User: The target is peptide deformylase from an unclassified Elusimicrobiota bacterium, possibly just one domain.

Target sequence: MSLLPIVKMGEPVLRKKTVPVTAFDEALRQILEDMFQTMYAAPGVGLAANQVGLTGRFAVIDVHSEGKRRPMAIINPVIESRSGKIIEEEGCLSIPGFAARIKRSARVRVRAIDQNGLPVVIEGEGLLARCLQHEIDHLNGVFYIDHLSLLQRLRIKREIARRKKSKLF

Starting nanobody: QLQLVESGGGLVQAGGSMRLSCAASGSIDDYPAGWHRQAPGKQRELVAAIYDDRTFYDDSVKGRFTISRDNTKNTVYLQMNSLKVEDTAVYYCARPNPAAFNAAYWGQGTQVTVSS

Predicted starting complex, target first:
């Protein structure tokens, strides 16, 4: 059992839209388990399949509620509705060493499939809502920095390029 | 607010042993924890992690390093045996920060220097 390599910003797979999952088998469940382990070890609270070089439409999330872990897998997720506004700092495992304040919907309703192939509806608020939107963005080839002003985004991209030349990214 | 403080680093000869400690200001029994290291001019890399009843080790340290925790002391340990010069780095303790979404709690780091 080994961790999956986390792909960093600049790799083409991160910009490609993921492909819907059609098989809900033990192979998928093993991949999801490897993704949870990768996420925890990074460490992080959310990880999308394309962040580990996979092309299927799935992600794993574990945001704590009342001090208790709440792990979940979301397969073929769709945001059905969103409301409210929350602006908080976000980081990304594919953009290490960076963070920015990002505007998100404060509440979302997400329809997905769980790891057993069963339909699930997730009512997200606060951190869970932010995490759901962040991971679904990844599955659509979108980074959190795409929500920043052009100047902020260009400054981050320039610094990433500098750190890559120095092998610090 | 959770705080992580590393200790136990220092100078050691190659082939030697050292134990690092990471004291947390709160309970760690429900939270994943990990040790990372950063050598000069290199990226920070995962060394070992512990979550639930499972452990993970990078291949470069497998068989030489052991991660463990003592929940009565809210402390995570890294036992390092058969140290090599390439293990020289600043070692950081880390765990997820659920409030700041994919930004982790990190300690300030402890220097480990392995001399030949």
């Amino acid at each position: 059992m080994s961790l999956l390599p986390i792909v960093k910003m600049g790799e083409p797979v991160l910009r490609k839209k993921t492909v819907p999952v059609t098989a809900f088998d033990e192979a998928l469940r093993q991949i999801l388990e490897d993704m949870f382990q990768t996420m925890y070890a990074a460490p992080g609270v959310g990880l999308a399949a394309n962040q580990v070089g996979l092309t299927g439409r799935f992600a794993v999330i574990d945001v704590h509620s009342e001090g208790k872990r709440r792990p979940m897998a979301i397969i073929n997720p769709v945001i059905e509705s969103r409301s409210g506004k929350i602006i908080e700092e976000e980081g990304c495992l594919s953009i290490p060493g960076f963070a920015a304040r990002i505007k998100r919907s404060a509440r979302v309703r997400v329809r997905a499939i769980d790891q057993n192939g069963l339909p699930v509806v997730i009512e997200g608020e606060g951190l869970l809502a932010r995490c759901l939107q962040h991971e679904i963005d990844h599955l659509n080839g979108v980074f959190y920095i795409d929500h920043l002003s052009l100047l902020q985004r260009l400054r981050i991209k320039r610094e990433i390029a500098r750190r890559k030349k120095s092998k610090l990214f | 607010q959770l705080q992580l403080v590393e200790s136990g680093g220092g100078l050691v000869q190659a082939g030697g042993s050292m134990r690092l400690s990471c004291a947390a200001s709160g309970s760690i029994d429900d939270y994943p924890a990990g040790w990372h290291r950063q050598a000069p001019g290199k990226q920070r890399e995962l060394v070992a992690a512990i979550y639930d009843d499972r452990t993970f080790y990078d291949d470069s340290v497998k068989g030489r390093f052991t991660i463990s925790r003592d929940n009565t002391k809210n402390t995570v340990y890294l036992q390092m045996n058969s140290l090599k010069v390439e293990d020289t780095a600043v070692y950081y303790c880390a765990r997820p920060n659920p409030a700041a979404f994919n930004a982790a709690y990190w300690g300030q780091g402890t220097q480990v220097t392995v001399s030949s």

Where is the site?

Expert: The binder's framework and CDRs gather around target residues Tyr40 to Pro43, while CDR3 extends toward the target's Gly91, Cys131 and His134. Numbering is sequential along each chain, rather than by an antibody scheme. All structures and binding outcomes here are computed, with no experiment behind them.

User: With that design as the reference, what does A33T do?

Expert: Predicted binding is essentially unchanged, so the reference stays. Neither alanine nor threonine at this CDR1 position steadily touches the target, though binder His36 loses its hydrogen bond to the backbone of target Ala41.

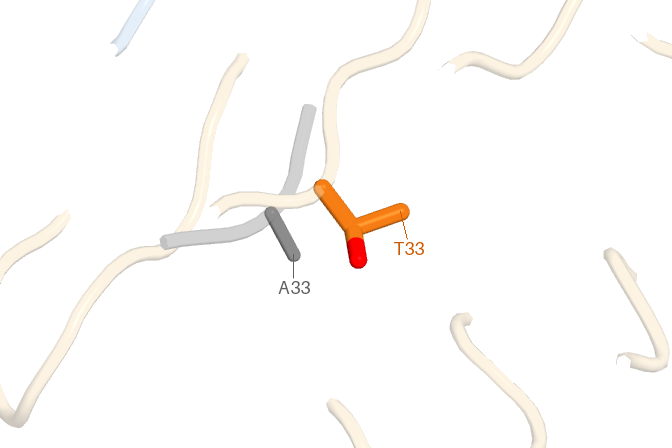
A33T, with no target residue near enough to draw; close-ups show old side chains gray, new ones orange and target residues blue. Throughout, dashed lines are the polar contacts of just the one model drawn; the text counts only contacts that most of the models share.

User: And R95M?

Expert: It comes out level in the prediction and is not kept. Arginine and methionine at this CDR3 position both merely graze target Pro43, suggesting the charge matters little.

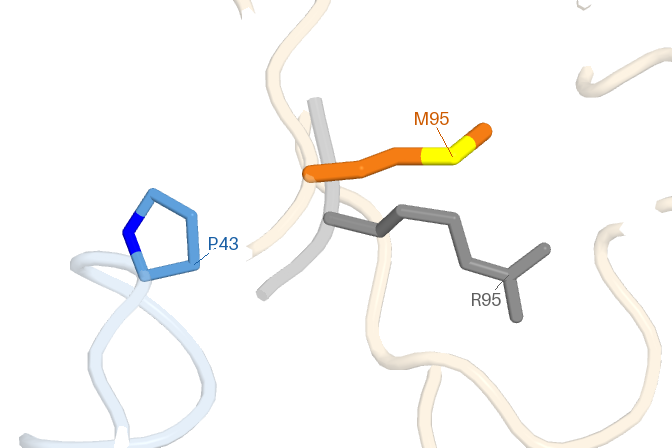
R95M beside target Pro43.

User: What about Y51L in CDR2?

Expert: Predicted affinity falls. Tyrosine rests against target Gln37 and Tyr40, whereas leucine keeps Tyr40 and trades Gln37 for Arg69. Binder Ala94 also leaves target Pro43, so the cost may involve shifts beyond the missing ring.

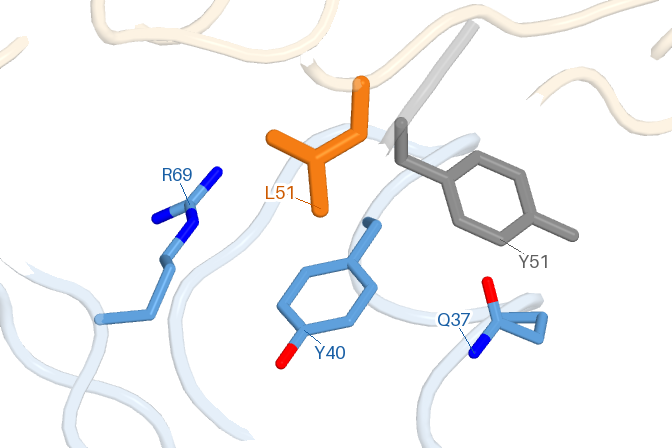
Y51L with target Gln37, Tyr40 and Arg69.

User: How does F56L+A104F fare?

Expert: This mutant is predicted to bind far more weakly. In the reference, binder Phe56 meets target Leu3, and binder Ala104 meets target Pro43. The mutant cannot be placed reliably, so crowding by the new ring is only a guess.

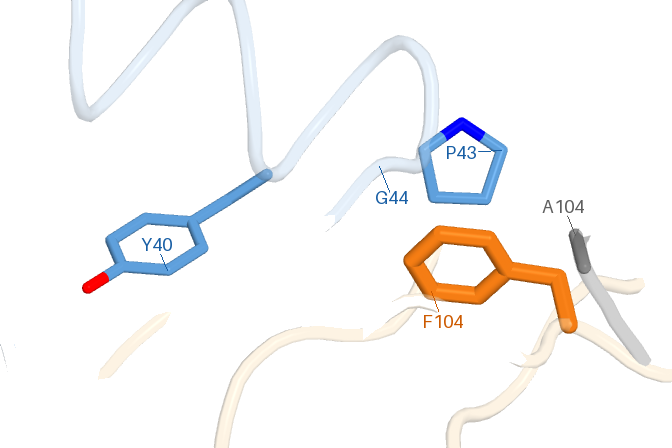
A104F, overlaid on the reference pose, with target Tyr40, Pro43 and Gly44.

User: What happens with P96E+N102D in CDR3?

Expert: Predicted binding is weaker. Binder Pro96 lies against target Pro43, Gly44 and Val45, while binder Asn102 hydrogen-bonds to the target backbone at Val45 and Gly46. Both acidic replacements only skim the target, perhaps because burying their charges is costly.

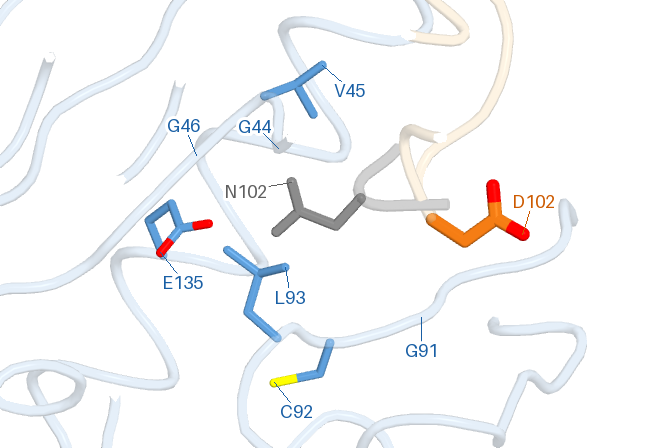
N102D with target residues including Val45, Gly46, Cys92 and Glu135.

User: And Y31R+A94M?

Expert: The pair comes out behind in the prediction. In CDR1, arginine gives up tyrosine's contact with target His64. Methionine adds target Ala42 to the Pro43 contact, but the salt bridge from binder Arg54 to target Glu33 disappears. Either substitution could be responsible.

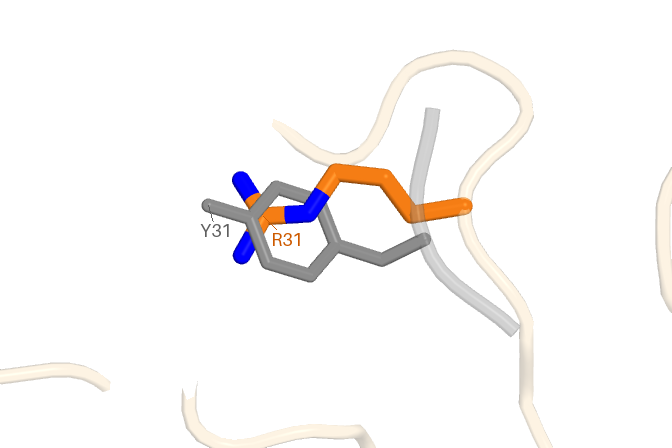
Y31R, with the old binder overlaid on the new pose and no target residue near enough to draw.

User: What does F56I+F101P do?

Expert: It is predicted to bind more tightly and becomes the reference. Binder Ile56 keeps target Leu3 and adds Gln37. Binder Pro101 preserves the backbone hydrogen bond with target Gly91 and contacts with Glu90, Leu127 and Cys131, exchanging Val45 and His134 for Arg130. Next door, binder Asn102 gains hydrogen bonds to target Cys92 and Glu135. Smaller nonpolar side chains may settle in better, though the credit cannot be divided.

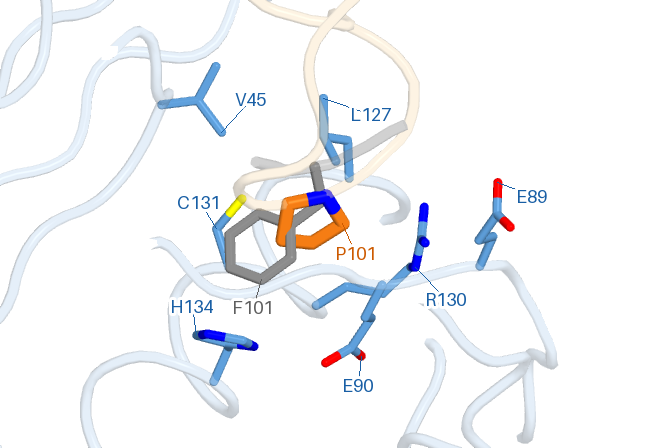
F101P with target residues including Glu90, Leu127, Arg130 and Cys131.

User: From there, what about A99V+N102V?

Expert: Predicted affinity drops. Binder Ala99's backbone hydrogen bond to target Arg130 vanishes, as do binder Asn102's bonds to target Val45, Gly46, Cys92 and Glu135. Valine's side chain cannot hydrogen-bond, which plausibly makes it a poor substitute for the amide.

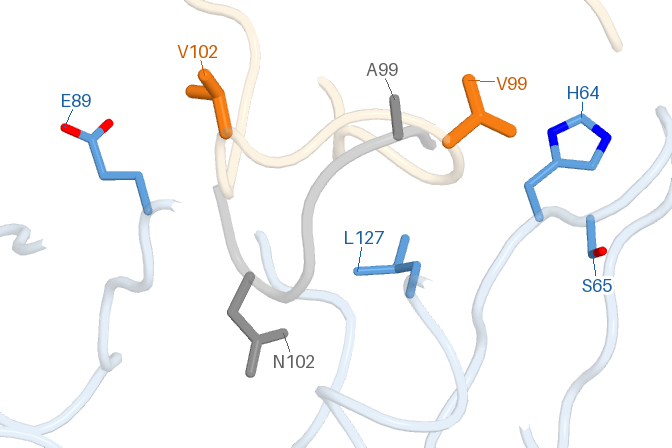
A99V+N102V, with the old binder overlaid on the new pose, near target His64, Ser65, Glu89 and Leu127.

User: And P96G?

Expert: It is predicted to diminish binding. Proline sits against target Pro43, which glycine hardly reaches. Removing the ring probably sacrifices both nonpolar contact and CDR3 stiffness.

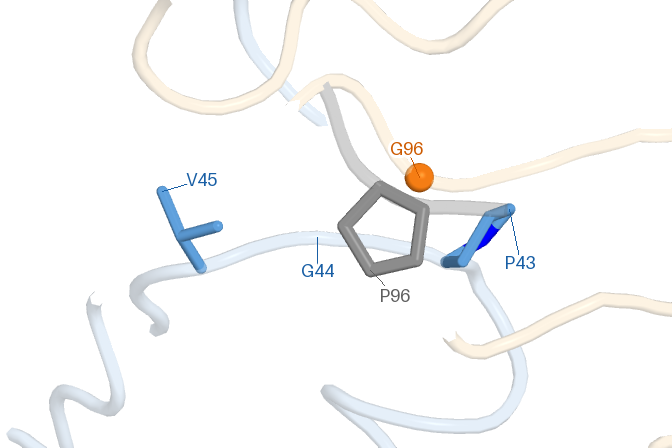
P96G with target Pro43, Gly44 and Val45.

User: What does Y51L do in this reference?

Expert: Predicted binding stays about the same, and tyrosine is retained. Leucine again keeps target Tyr40 and swaps Gln37 for Arg69. The same exchange accompanies a loss in the starting design, so its effect seems to depend on the surrounding interface.

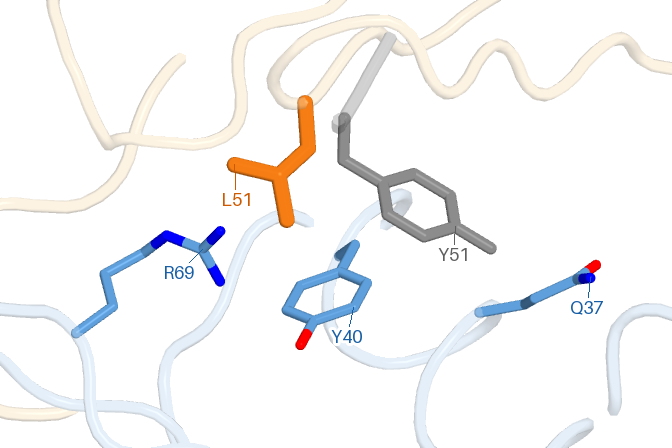
Y51L beside target Gln37, Tyr40 and Arg69.

User: How about Y31F+I56T?

Expert: Predicted affinity falls sharply. Phenylalanine maintains the contact with target His64, while threonine holds Leu3 but loses Gln37. A smaller, polar side chain may suit that patch poorly, but these modest contact changes do not explain so large a drop.

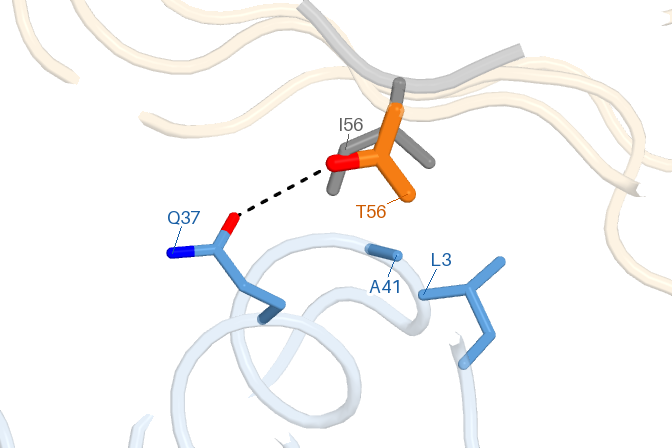
I56T with target Leu3, Gln37 and Ala41.

User: And D52Q+P101K?

Expert: The mutant is predicted to bind more weakly. In CDR2, glutamine touches target Arg69 without aspartate's salt bridge. Lysine gains a salt bridge to target Glu135 and a backbone hydrogen bond with Glu89, but binder Asn102 loses its hold on target Cys92. The new bonds may not repay the cost of burying a charge.

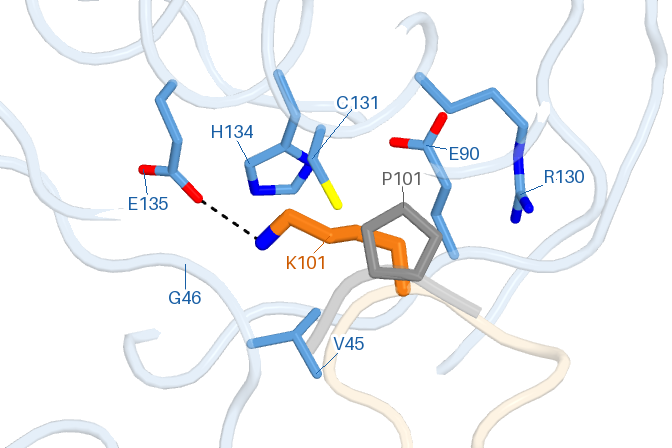
P101K with target residues including Glu90, Cys131, His134 and Glu135.

User: What comes of R54Y+N102D?

Expert: It ends up behind in the prediction. Binder Arg54 only brushes the target, and tyrosine finds no lasting contact. Aspartate keeps asparagine's backbone contacts but puts a negative charge beside target Glu135, formerly a hydrogen-bond partner. Repulsion is a likely contributor.

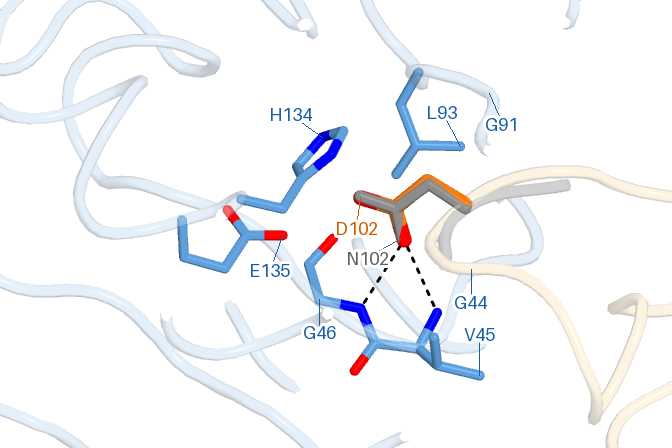
N102D with target residues including Val45, Gly46, Leu93 and Glu135.

User: What about P101I?

Expert: Predicted affinity rises, making this the reference. Isoleucine retains target Glu90, Arg130, Cys131 and the Gly91 backbone bond, and reaches His134 instead of Leu127. Its branched side chain may fit this helix face well enough to outweigh binder Asn102's lost hydrogen bonds to target Cys92 and Glu135.

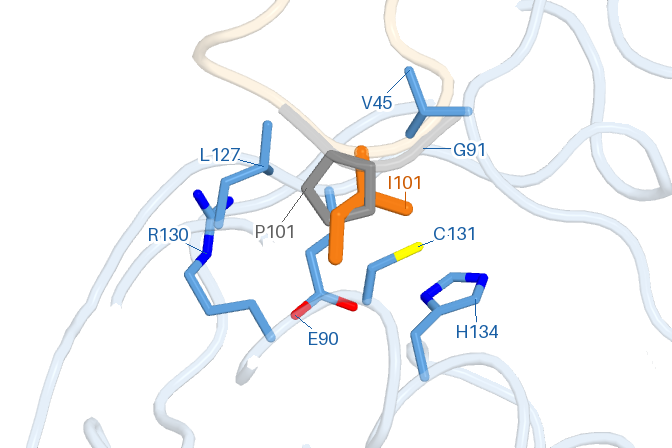
P101I with target residues including Glu90, Arg130, Cys131 and His134.

User: And D52I+A94L?

Expert: Predicted binding weakens. Isoleucine touches target Arg69 but cannot form a salt bridge. Leucine meets target Pro43 as alanine does, while binder Ala104 loses that contact, hinting that extra bulk displaces a neighbour.

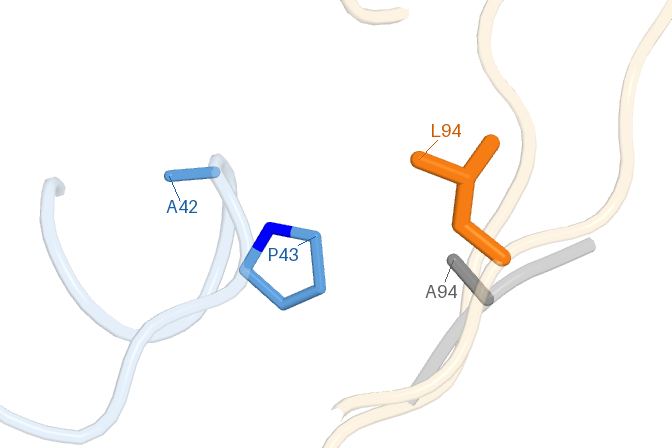
A94L with target Ala42 and Pro43.

User: How does D52G+A104P do?

Expert: It is predicted to boost binding and is carried forward. Glycine scarcely reaches target Arg69, so that salt bridge appears dispensable here. Proline keeps alanine's contact with target Pro43 and might stiffen CDR3, but the contacts do not explain the gain, and neither substitution is tested alone.

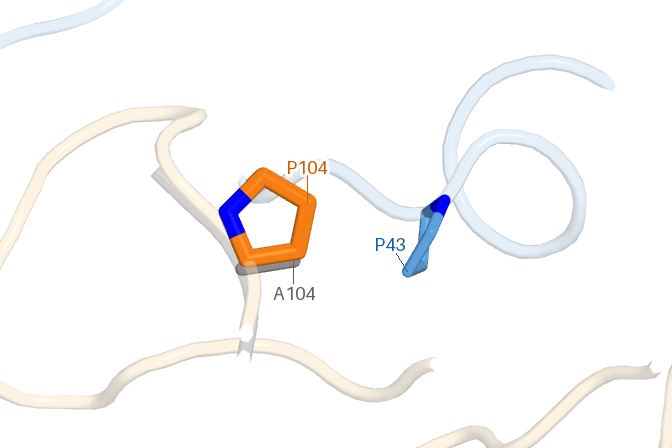
A104P beside target Pro43.

User: Which design is best overall?

Expert: The one carrying D52G+F56I+F101I+A104P, which has a confidently modelled interface and is predicted to bind far more tightly than the start.

Its sequence: QLQLVESGGGLVQAGGSMRLSCAASGSIDDYPAGWHRQAPGKQRELVAAIYGDRTIYDDSVKGRFTISRDNTKNTVYLQMNSLKVEDTAVYYCARPNPAAINAPYWGQGTQVTVSS

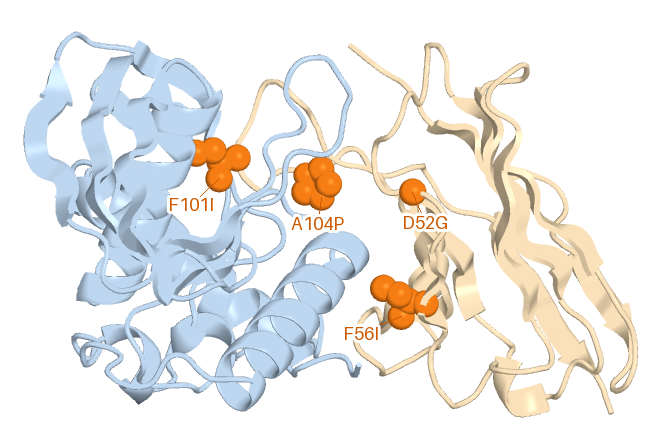
The final complex, with the target pale blue, the binder pale orange and side chains that differ from the start as orange spheres.

User: What does this target want from a binder?

Expert: The predictions favor a CDR3 anchored by binder positions 101 and 102. At 101, they favor an aliphatic side chain, isoleucine among those tried, against target Cys131 and His134, with a backbone bond to Gly91. At 102, they favor asparagine's neutral amide, bonded to the backbone of target Val45 and Gly46.

Around target Pro43, compact binder residues do best: Ala94, Pro96 and Pro104. Further out, the favored design places binder Ile56 against target Leu3 and Gln37, and binder Tyr31 and Tyr51 against target His64 and Tyr40, respectively.

The predictions discourage glycine at binder position 96. Less certainly, because the evidence comes from paired substitutions, they also discourage charges at 96, 101 and 102, valine at 102, bulk at 94 and 104, and threonine at 56.